A tryptophan sits on a strand near the C-terminus of our target, a DUF5615 domain-containing protein from Streptosporangiaceae. Together with a nearby helix, it forms the site for a 92-residue minibinder. Every structure and outcome here is a model's prediction, with no experiment behind it.

The target: MNGRLLLDEMFPPPLAESLRERGHDVVALVERPGGPGLPDSQVLDLAVAERRCLLTENVRDFEILRARRLHDGHPCAGLLYSGPHRFPRTKTAIGRLIAVLDGLLSEERLPASGQVDWLV

The starting binder: SPTIFIDILPEPTDDPGLVGFLLIVVVFRNGKMKGAFVASSTPPITREELREVLRELKKITDPEELRRVLSKYMDKDKVDEAIDIVEEALNQ

Predicted complex (target, then binder):
Amino acid sequence: MNGRLLLDEMFPPPLAESLRERGHDVVALVERPGGPGLPDSQVLDLAVAERRCLLTENVRDFEILRARRLHDGHPCAGLLYSGPHRFPRTKTAIGRLIAVLDGLLSEERLPASGQVDWLV
Amino acid sequence: SPTIFIDILPEPTDDPGLVGFLLIVVVFRNGKMKGAFVASSTPPITREELREVLRELKKITDPEELRRVLSKYMDKDKVDEAIDIVEEALNQ
């Protein structure tokens, strides 16, 4: 019973494809019609609507959105933050991203609605 | 009257014995967000020091106390920005 993950626009489709090949329910925002360029508030709405945790490198903007949602009593997806220094998105480094995310998804350890965690 | 939301998110570092933190400051007035600020601490600190930061932040009653605490852990320009947001909220 694996969690559901949405990859923010900085993450490439091959990452989502690799995780799906491993049996996980993962979608990249850039794979969706109308996904590229979607404002962060709407990305978060999509994650809520589809009951997905959002993986993003955009910590500042999503923490502000999370604070707003929690203050207003509105739904907020679980947020998983990645540091681009610790987890580069290059072809030579993406294998580590795949391995860590595969582990998190297999262990069902994605942050729940309203919660945040860091990819480590 | 304004509501000032201040929160701390621990932030991983390359040194497992040390952590950073993100300071999040959000100002609401009449149910609307009027200002927001996010910045990382520097330099990294121990988990024990982070617990002290949280304890100090809970005691804060005015912007100058907040400035004093934040100045230990953040660059001056970031502290000034956070305090400006808080002071603007309190002075309206």

The binder's first strand runs along that tryptophan, Trp118, while its second and third strands face the target helix that includes Arg60 through His71. Each variant is built on the best design so far, the incumbent, and compared with it. Replacements are always in the binder, and the residues they touch belong to the target.

What does Thr3Val + Phe5Tyr do to the first strand? Thr3 has no lasting contact, and Phe5 rests on the target's Ala67. The variant is predicted to bind more tightly and becomes the incumbent. Val3 now meets His71, Tyr5 stays on Ala67, and the binder's Asp7 ends up near the like-charged Glu63. The added nonpolar contact may help, though the credit can't be divided.

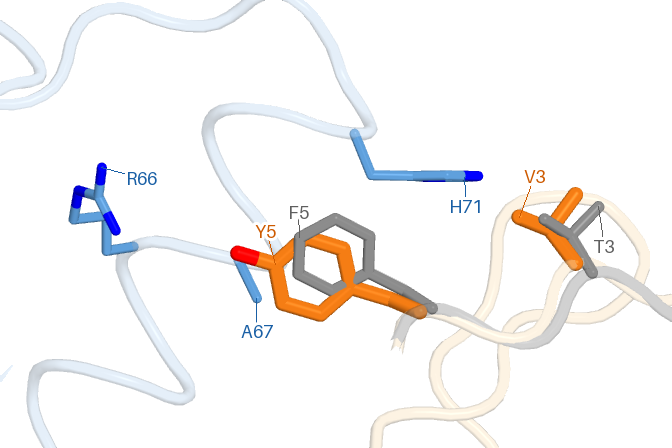
Phe5Tyr and Thr3Val beside target Arg66, Ala67 and His71, with old side chains gray, new ones orange and target residues blue. Each close-up shows one of several predicted models, with close polar atoms joined by dashes; the discussion ignores those that don't recur across predictions.

How does Leu9Phe + Ser40Ala fare? Leu9, on the first strand, nestles among the target's Glu63, Tyr81, Val116 and Trp118, while third-strand Ser40 grazes Arg60. Predicted binding is far weaker. The model can't place the binder reliably, perhaps because a ring is too bulky for the leucine's niche.

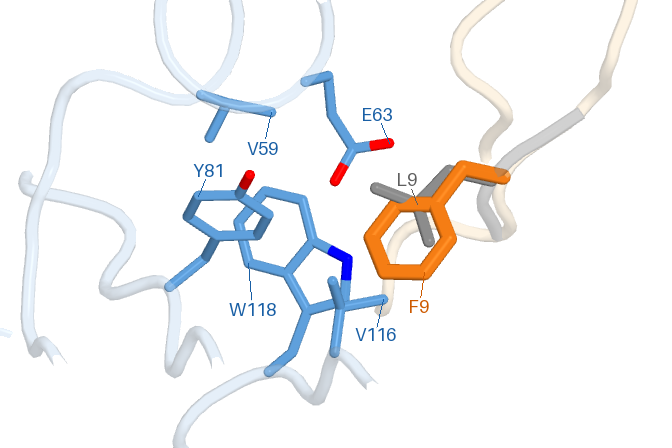
Leu9Phe with target Val59, Glu63, Tyr81, Val116 and Trp118.

What about Asp7Tyr + Phe28Glu? First-strand Asp7 lies near the target's Glu63, and second-strand Phe28 leans on Arg68 and His71. The calculation strongly disfavors the pair. Tyr7 hydrogen-bonds to Glu63, including its backbone, and touches Ala67, but Glu28 gives up the ring's packing and approaches the acidic Asp72. Those costs probably outweigh the gains.

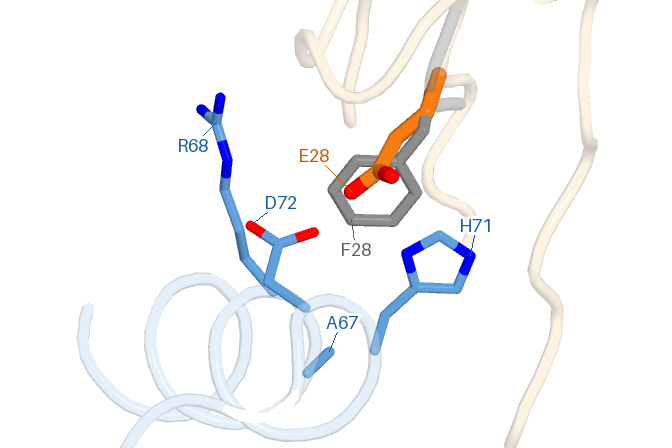
Phe28Glu with target Ala67, Arg68, His71 and Asp72.

Where does Phe28Tyr + Met33Ile lead? Phe28 covers the target's Arg68 and His71, and Met33, on the third strand, lies against Ile64. This variant scores far below the incumbent. Tyr28 keeps Arg68 and hydrogen-bonds to its backbone but loses His71, while Ile33 only brushes Ile64. Thinner packing along the helix may be the cause.

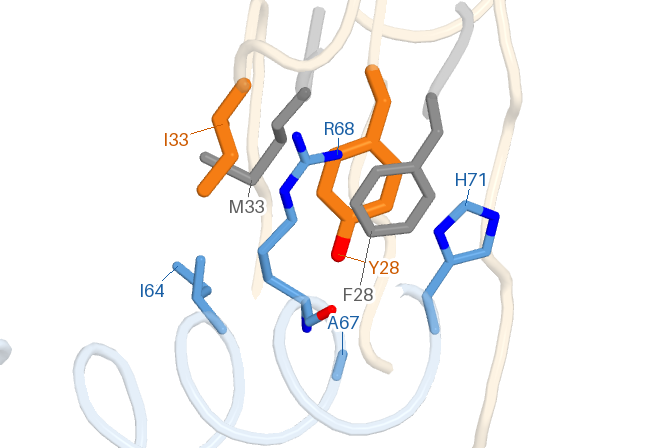
Phe28Tyr and Met33Ile with target Ile64, Ala67, Arg68 and His71.

How does the site respond to Leu9Val + Ala39Val? Leu9 fills its niche beside the target's Trp118, and third-strand Ala39 skims Arg60. The modelled interaction gets much weaker. Val9 retains Glu63 and Val116 but no longer reaches Tyr81 or Trp118, although the binder's Leu22 picks up Trp118. Val39 remains marginal. The shorter side chain at position 9 may contribute.

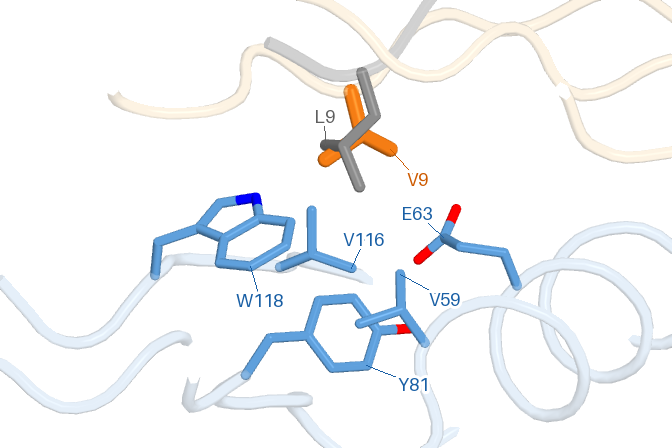
Leu9Val with target Val59, Glu63, Tyr81, Val116 and Trp118.

What comes of Tyr5Leu + Met33Ala? Tyr5 sits on the target's Ala67, and Met33 on Ile64. Predicted binding is weaker. Leu5 shifts to His71 and Ala33 to Arg68, so both leave nonpolar partners, which could account for the drop.

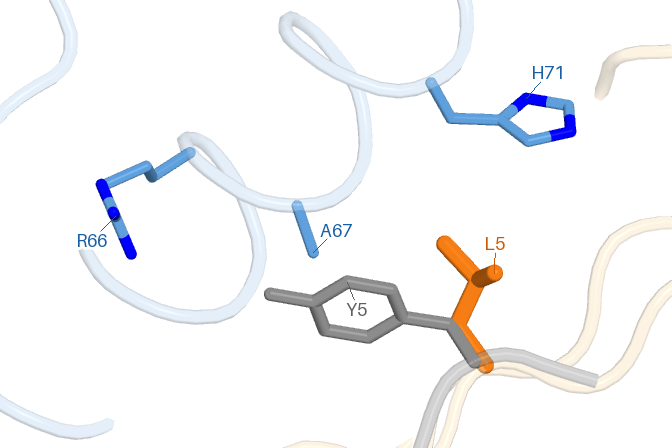
Tyr5Leu with target Arg66, Ala67 and His71.

What happens with Leu9Val + Ser40Ala? Leu9 spans the target's Glu63, Tyr81, Val116 and Trp118, and Ser40 hardly meets Arg60. The variant is predicted to bind far more weakly. Val9 holds Glu63 and Trp118 this time, and Ala40 makes no persistent contact. Valine seems to fill the niche incompletely, but neither replacement is tested alone.

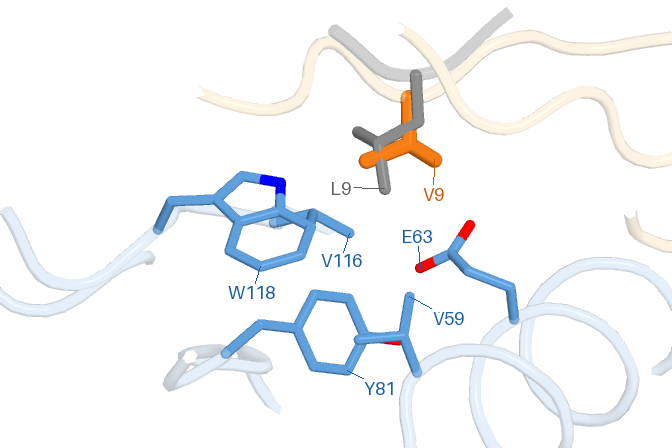
Leu9Val amid target Val59, Glu63, Tyr81, Val116 and Trp118.

How does Leu22Ala + Met33His compare? Second-strand Leu22 just reaches the target's Val59, and Met33 rests on Ile64. It scores far below the incumbent. No dependable binding arrangement emerges, so there are no contacts to read. Both replacements remove nonpolar surface, a possible explanation.

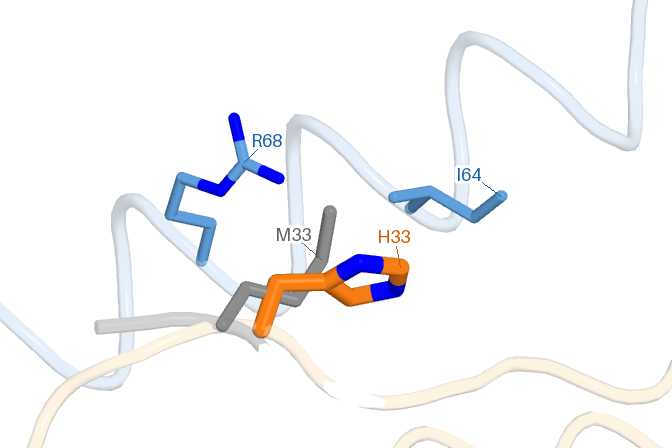
Met33His with target Ile64 and Arg68.

What is the effect of Pro10Ala + Phe28Met? Pro10, on the first strand, makes a backbone hydrogen bond with the target's Trp118, and Phe28 lies on Arg68 and His71. The pair is heavily disfavored by the calculation. Ala10 and Met28 keep those same partners, so the contacts don't explain it. Proline's rigidity or phenylalanine's flat face may matter.

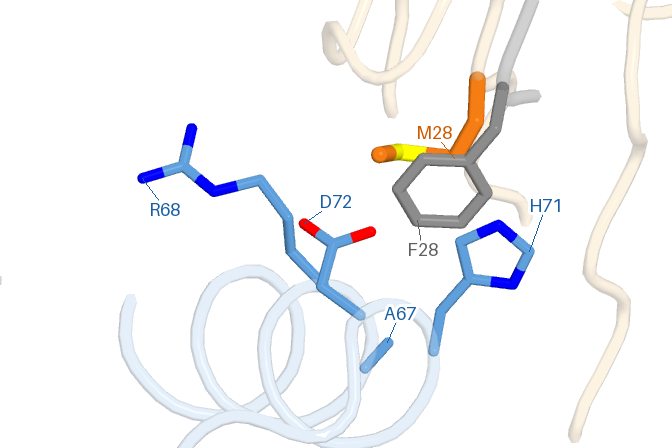
Phe28Met with target Ala67, Arg68, His71 and Asp72.

How does Leu9Trp + Phe28Tyr play out? Leu9 occupies the niche by the target's Tyr81 and Trp118, with Phe28 over on Arg68 and His71. Predicted binding is much weaker. As with phenylalanine at position 9, the binder's placement becomes uncertain. Crowding is plausible, though Tyr28 has also appeared in a disfavored variant.

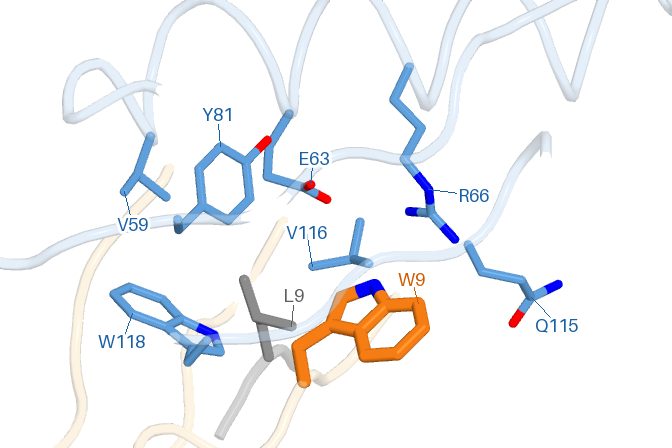
Leu9Trp with target Val59, Glu63, Arg66, Tyr81, Gln115, Val116 and Trp118.

What does Leu22Trp + Met33Ile bring? Leu22 has only a glancing contact with the target's Val59, and Met33 lies against Ile64. The modelled interaction gets stronger, and this variant becomes the incumbent. Trp22 packs against both Val59 and Trp118, Ile33 settles on Arg68, and the binder's Phe28 gains Ala67. The broad indole plausibly fills space that leucine left open. Ile33 also appeared in a disfavored pair, which points toward Trp22 without isolating it.

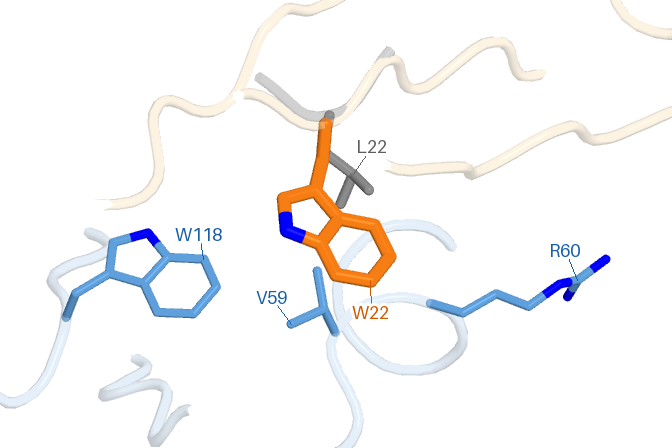
Leu22Trp with target Val59, Arg60 and Trp118.

What follows from Glu11Lys + Pro12Gln? Both first-strand residues lie against the target's Trp118, and Pro12 also touches Val120. The result scores far below the new incumbent. Lys11 and Gln12 keep those partners, but the binder's Leu9 loses Trp118. Removing the proline may loosen the strand, and lysine may be unwelcome near the target's positive Arg86.

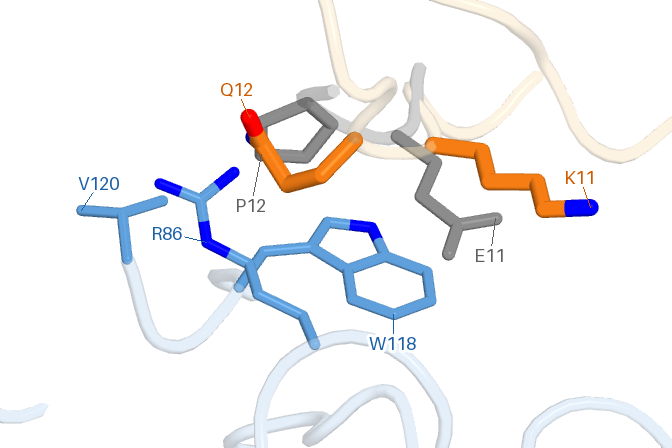
Pro12Gln and Glu11Lys with target Arg86, Trp118 and Val120.

How does Leu9Val + Ser40Pro turn out? Leu9 still touches the target's Glu63, Tyr81, Val116 and Trp118, while Ser40 has no regular partner. Predicted binding is essentially unchanged, and the incumbent stays. Val9 keeps only Glu63 and Trp118, and Pro40 adds no contact. Valine is therefore tolerable in some settings. Perhaps the binder's Trp22 now compensates, though the accompanying replacement differs too.

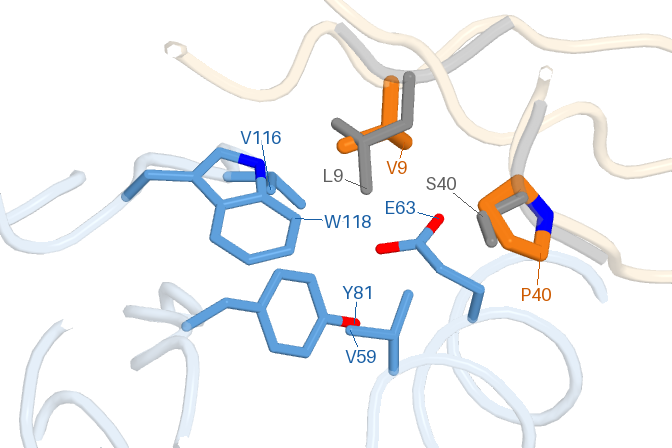
Leu9Val and Ser40Pro, with target Val59, Glu63, Tyr81, Val116 and Trp118 drawn.

What about Val3Ala + Glu11Ser? Val3 rests on the target's His71, and Glu11 on Trp118. This variant is predicted to bind more weakly. Ala3 scarcely reaches His71, while Ser11 still meets Trp118. Both side chains shrink, probably leaving less surface buried.

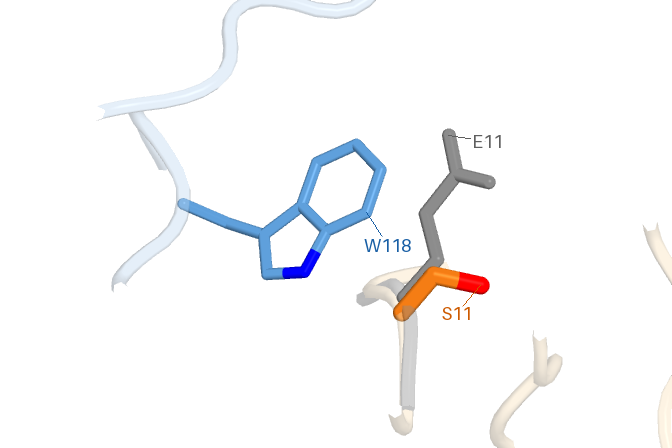
Glu11Ser with target Trp118.

What does Asn30Gly + Ser40Pro do? Neither Asn30, in a binder loop, nor Ser40 has a stable contact with the target. The variant scores about level with the incumbent and isn't carried forward. Gly30 and Pro40 also stay clear of the target, which likely explains the indifference.

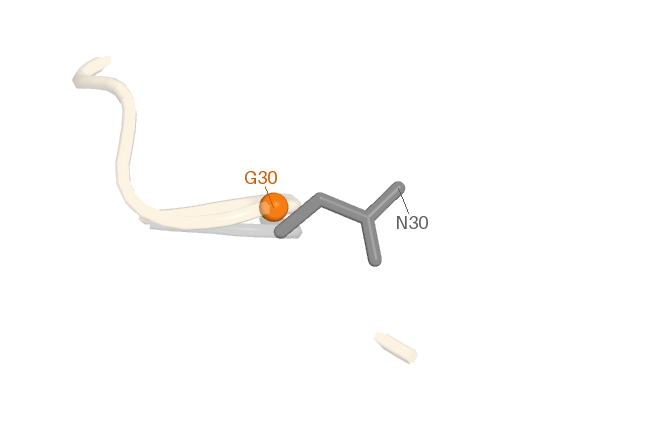
Asn30Gly, with no target residue near enough to draw.

Where does Leu9Tyr + Pro12Lys land? Leu9 sits in its niche, and Pro12 lies across the target's Trp118 and Val120. The modelled interaction gets far weaker. Once more an aromatic residue at position 9 comes with no trustworthy placement, suggesting a size limit, although the lost proline could contribute.

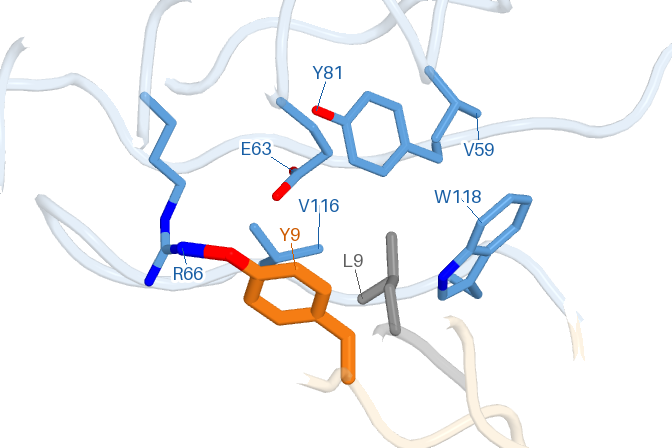
Leu9Tyr with target Val59, Glu63, Arg66, Tyr81, Val116 and Trp118.

How does Glu11Lys + Ile33Leu fare? Glu11 lies along the target's Trp118, and Ile33 against Arg68. The calculation strongly disfavors it. Lys11 keeps Trp118, but Leu33 only skims Ile64 and Arg68. Looser packing, the reversed charge or both could be responsible.

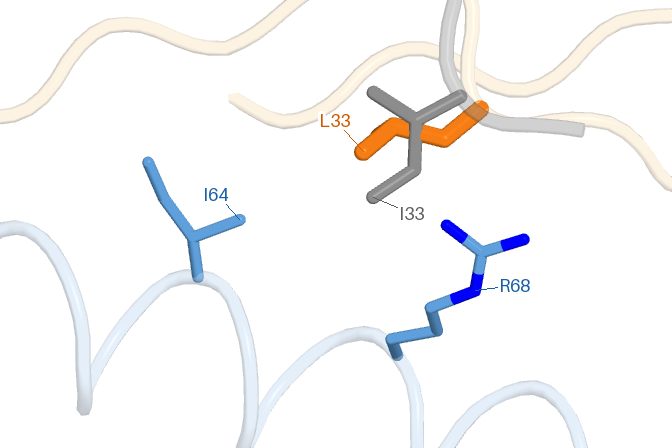
Ile33Leu with target Ile64 and Arg68.

What results from Pro12Val + Ala36Ile? Pro12 touches the target's Trp118 and Val120, and third-strand Ala36 meets Ile64. Predicted binding is much weaker. Val12 loses Trp118, Ile36 stays on Ile64, and the binder's Phe28 loses Ala67. Proline may suit the indole better, or the bulkier Ile36 may nudge the sheet off the helix.

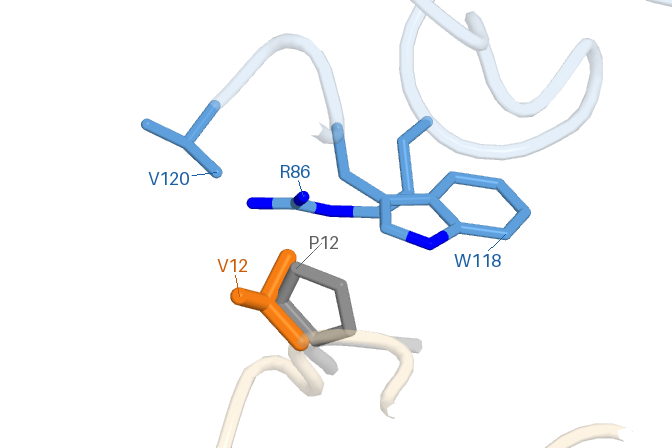
Pro12Val with target Arg86, Trp118 and Val120.

What happens with Pro10Leu + Phe28Tyr? Pro10 hydrogen-bonds through its backbone to the target's Trp118, and Phe28 spans Ala67, Arg68 and His71. The variant scores far below the incumbent. Leu10 preserves the bond, but Tyr28 keeps only His71. Elsewhere in the binder, Val26 loses Ala67 and Leu9 loses Val116. A new salt bridge from binder Glu81 to target Arg60 apparently can't offset the lost packing.

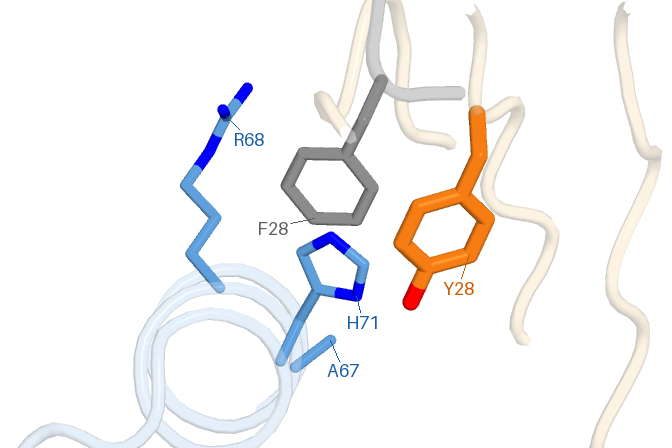
Phe28Tyr with target Ala67, Arg68 and His71.

The best design overall carries Thr3Val + Phe5Tyr + Leu22Trp + Met33Ile. It scores far above the starting binder, and its interface is predicted with confidence.

The final binder: SPVIYIDILPEPTDDPGLVGFWLIVVVFRNGKIKGAFVASSTPPITREELREVLRELKKITDPEELRRVLSKYMDKDKVDEAIDIVEEALNQ

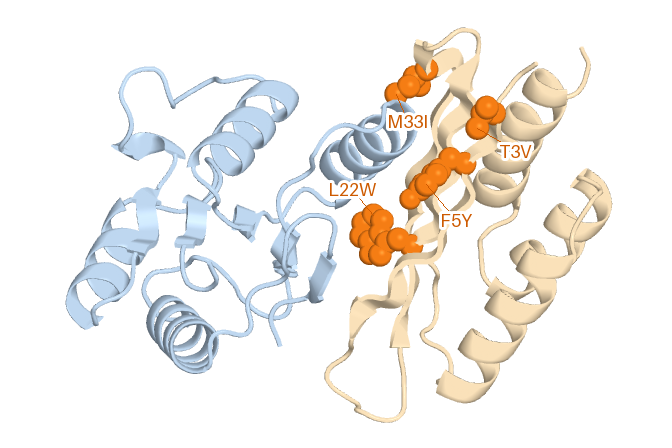
The whole final complex, with the target pale blue, the binder pale orange and side chains that differ from the start as orange spheres.

So what does this target want? The predictions favor a binder that surrounds the target's Trp118. That means a large aromatic at binder position 22, which also covers Val59, and a medium aliphatic at 9, with leucine the safest. They also favor keeping the binder's Pro10, Glu11 and Pro12 along the tryptophan, where Pro10 supplies a backbone hydrogen bond. Just beyond, binder Asp14 forms a salt bridge with target Arg86.

Along the target helix, the predictions favor largely nonpolar cover: valine at 3 on His71, an aromatic at 5 on Ala67, phenylalanine at 28 across Ala67, Arg68 and His71, and isoleucine at 33 on Arg68. The binder's Ile24, Val26, Ala36 and Val38 complete that surface, while positions 30 and 40 look less important.

The calculation disfavors variants with a ring at 9, lysine at 11, either proline replaced, or tyrosine, methionine or glutamate at 28. Since replacements always come in pairs, these are tendencies, but in these models a new hydrogen bond or salt bridge does not appear to repay lost packing.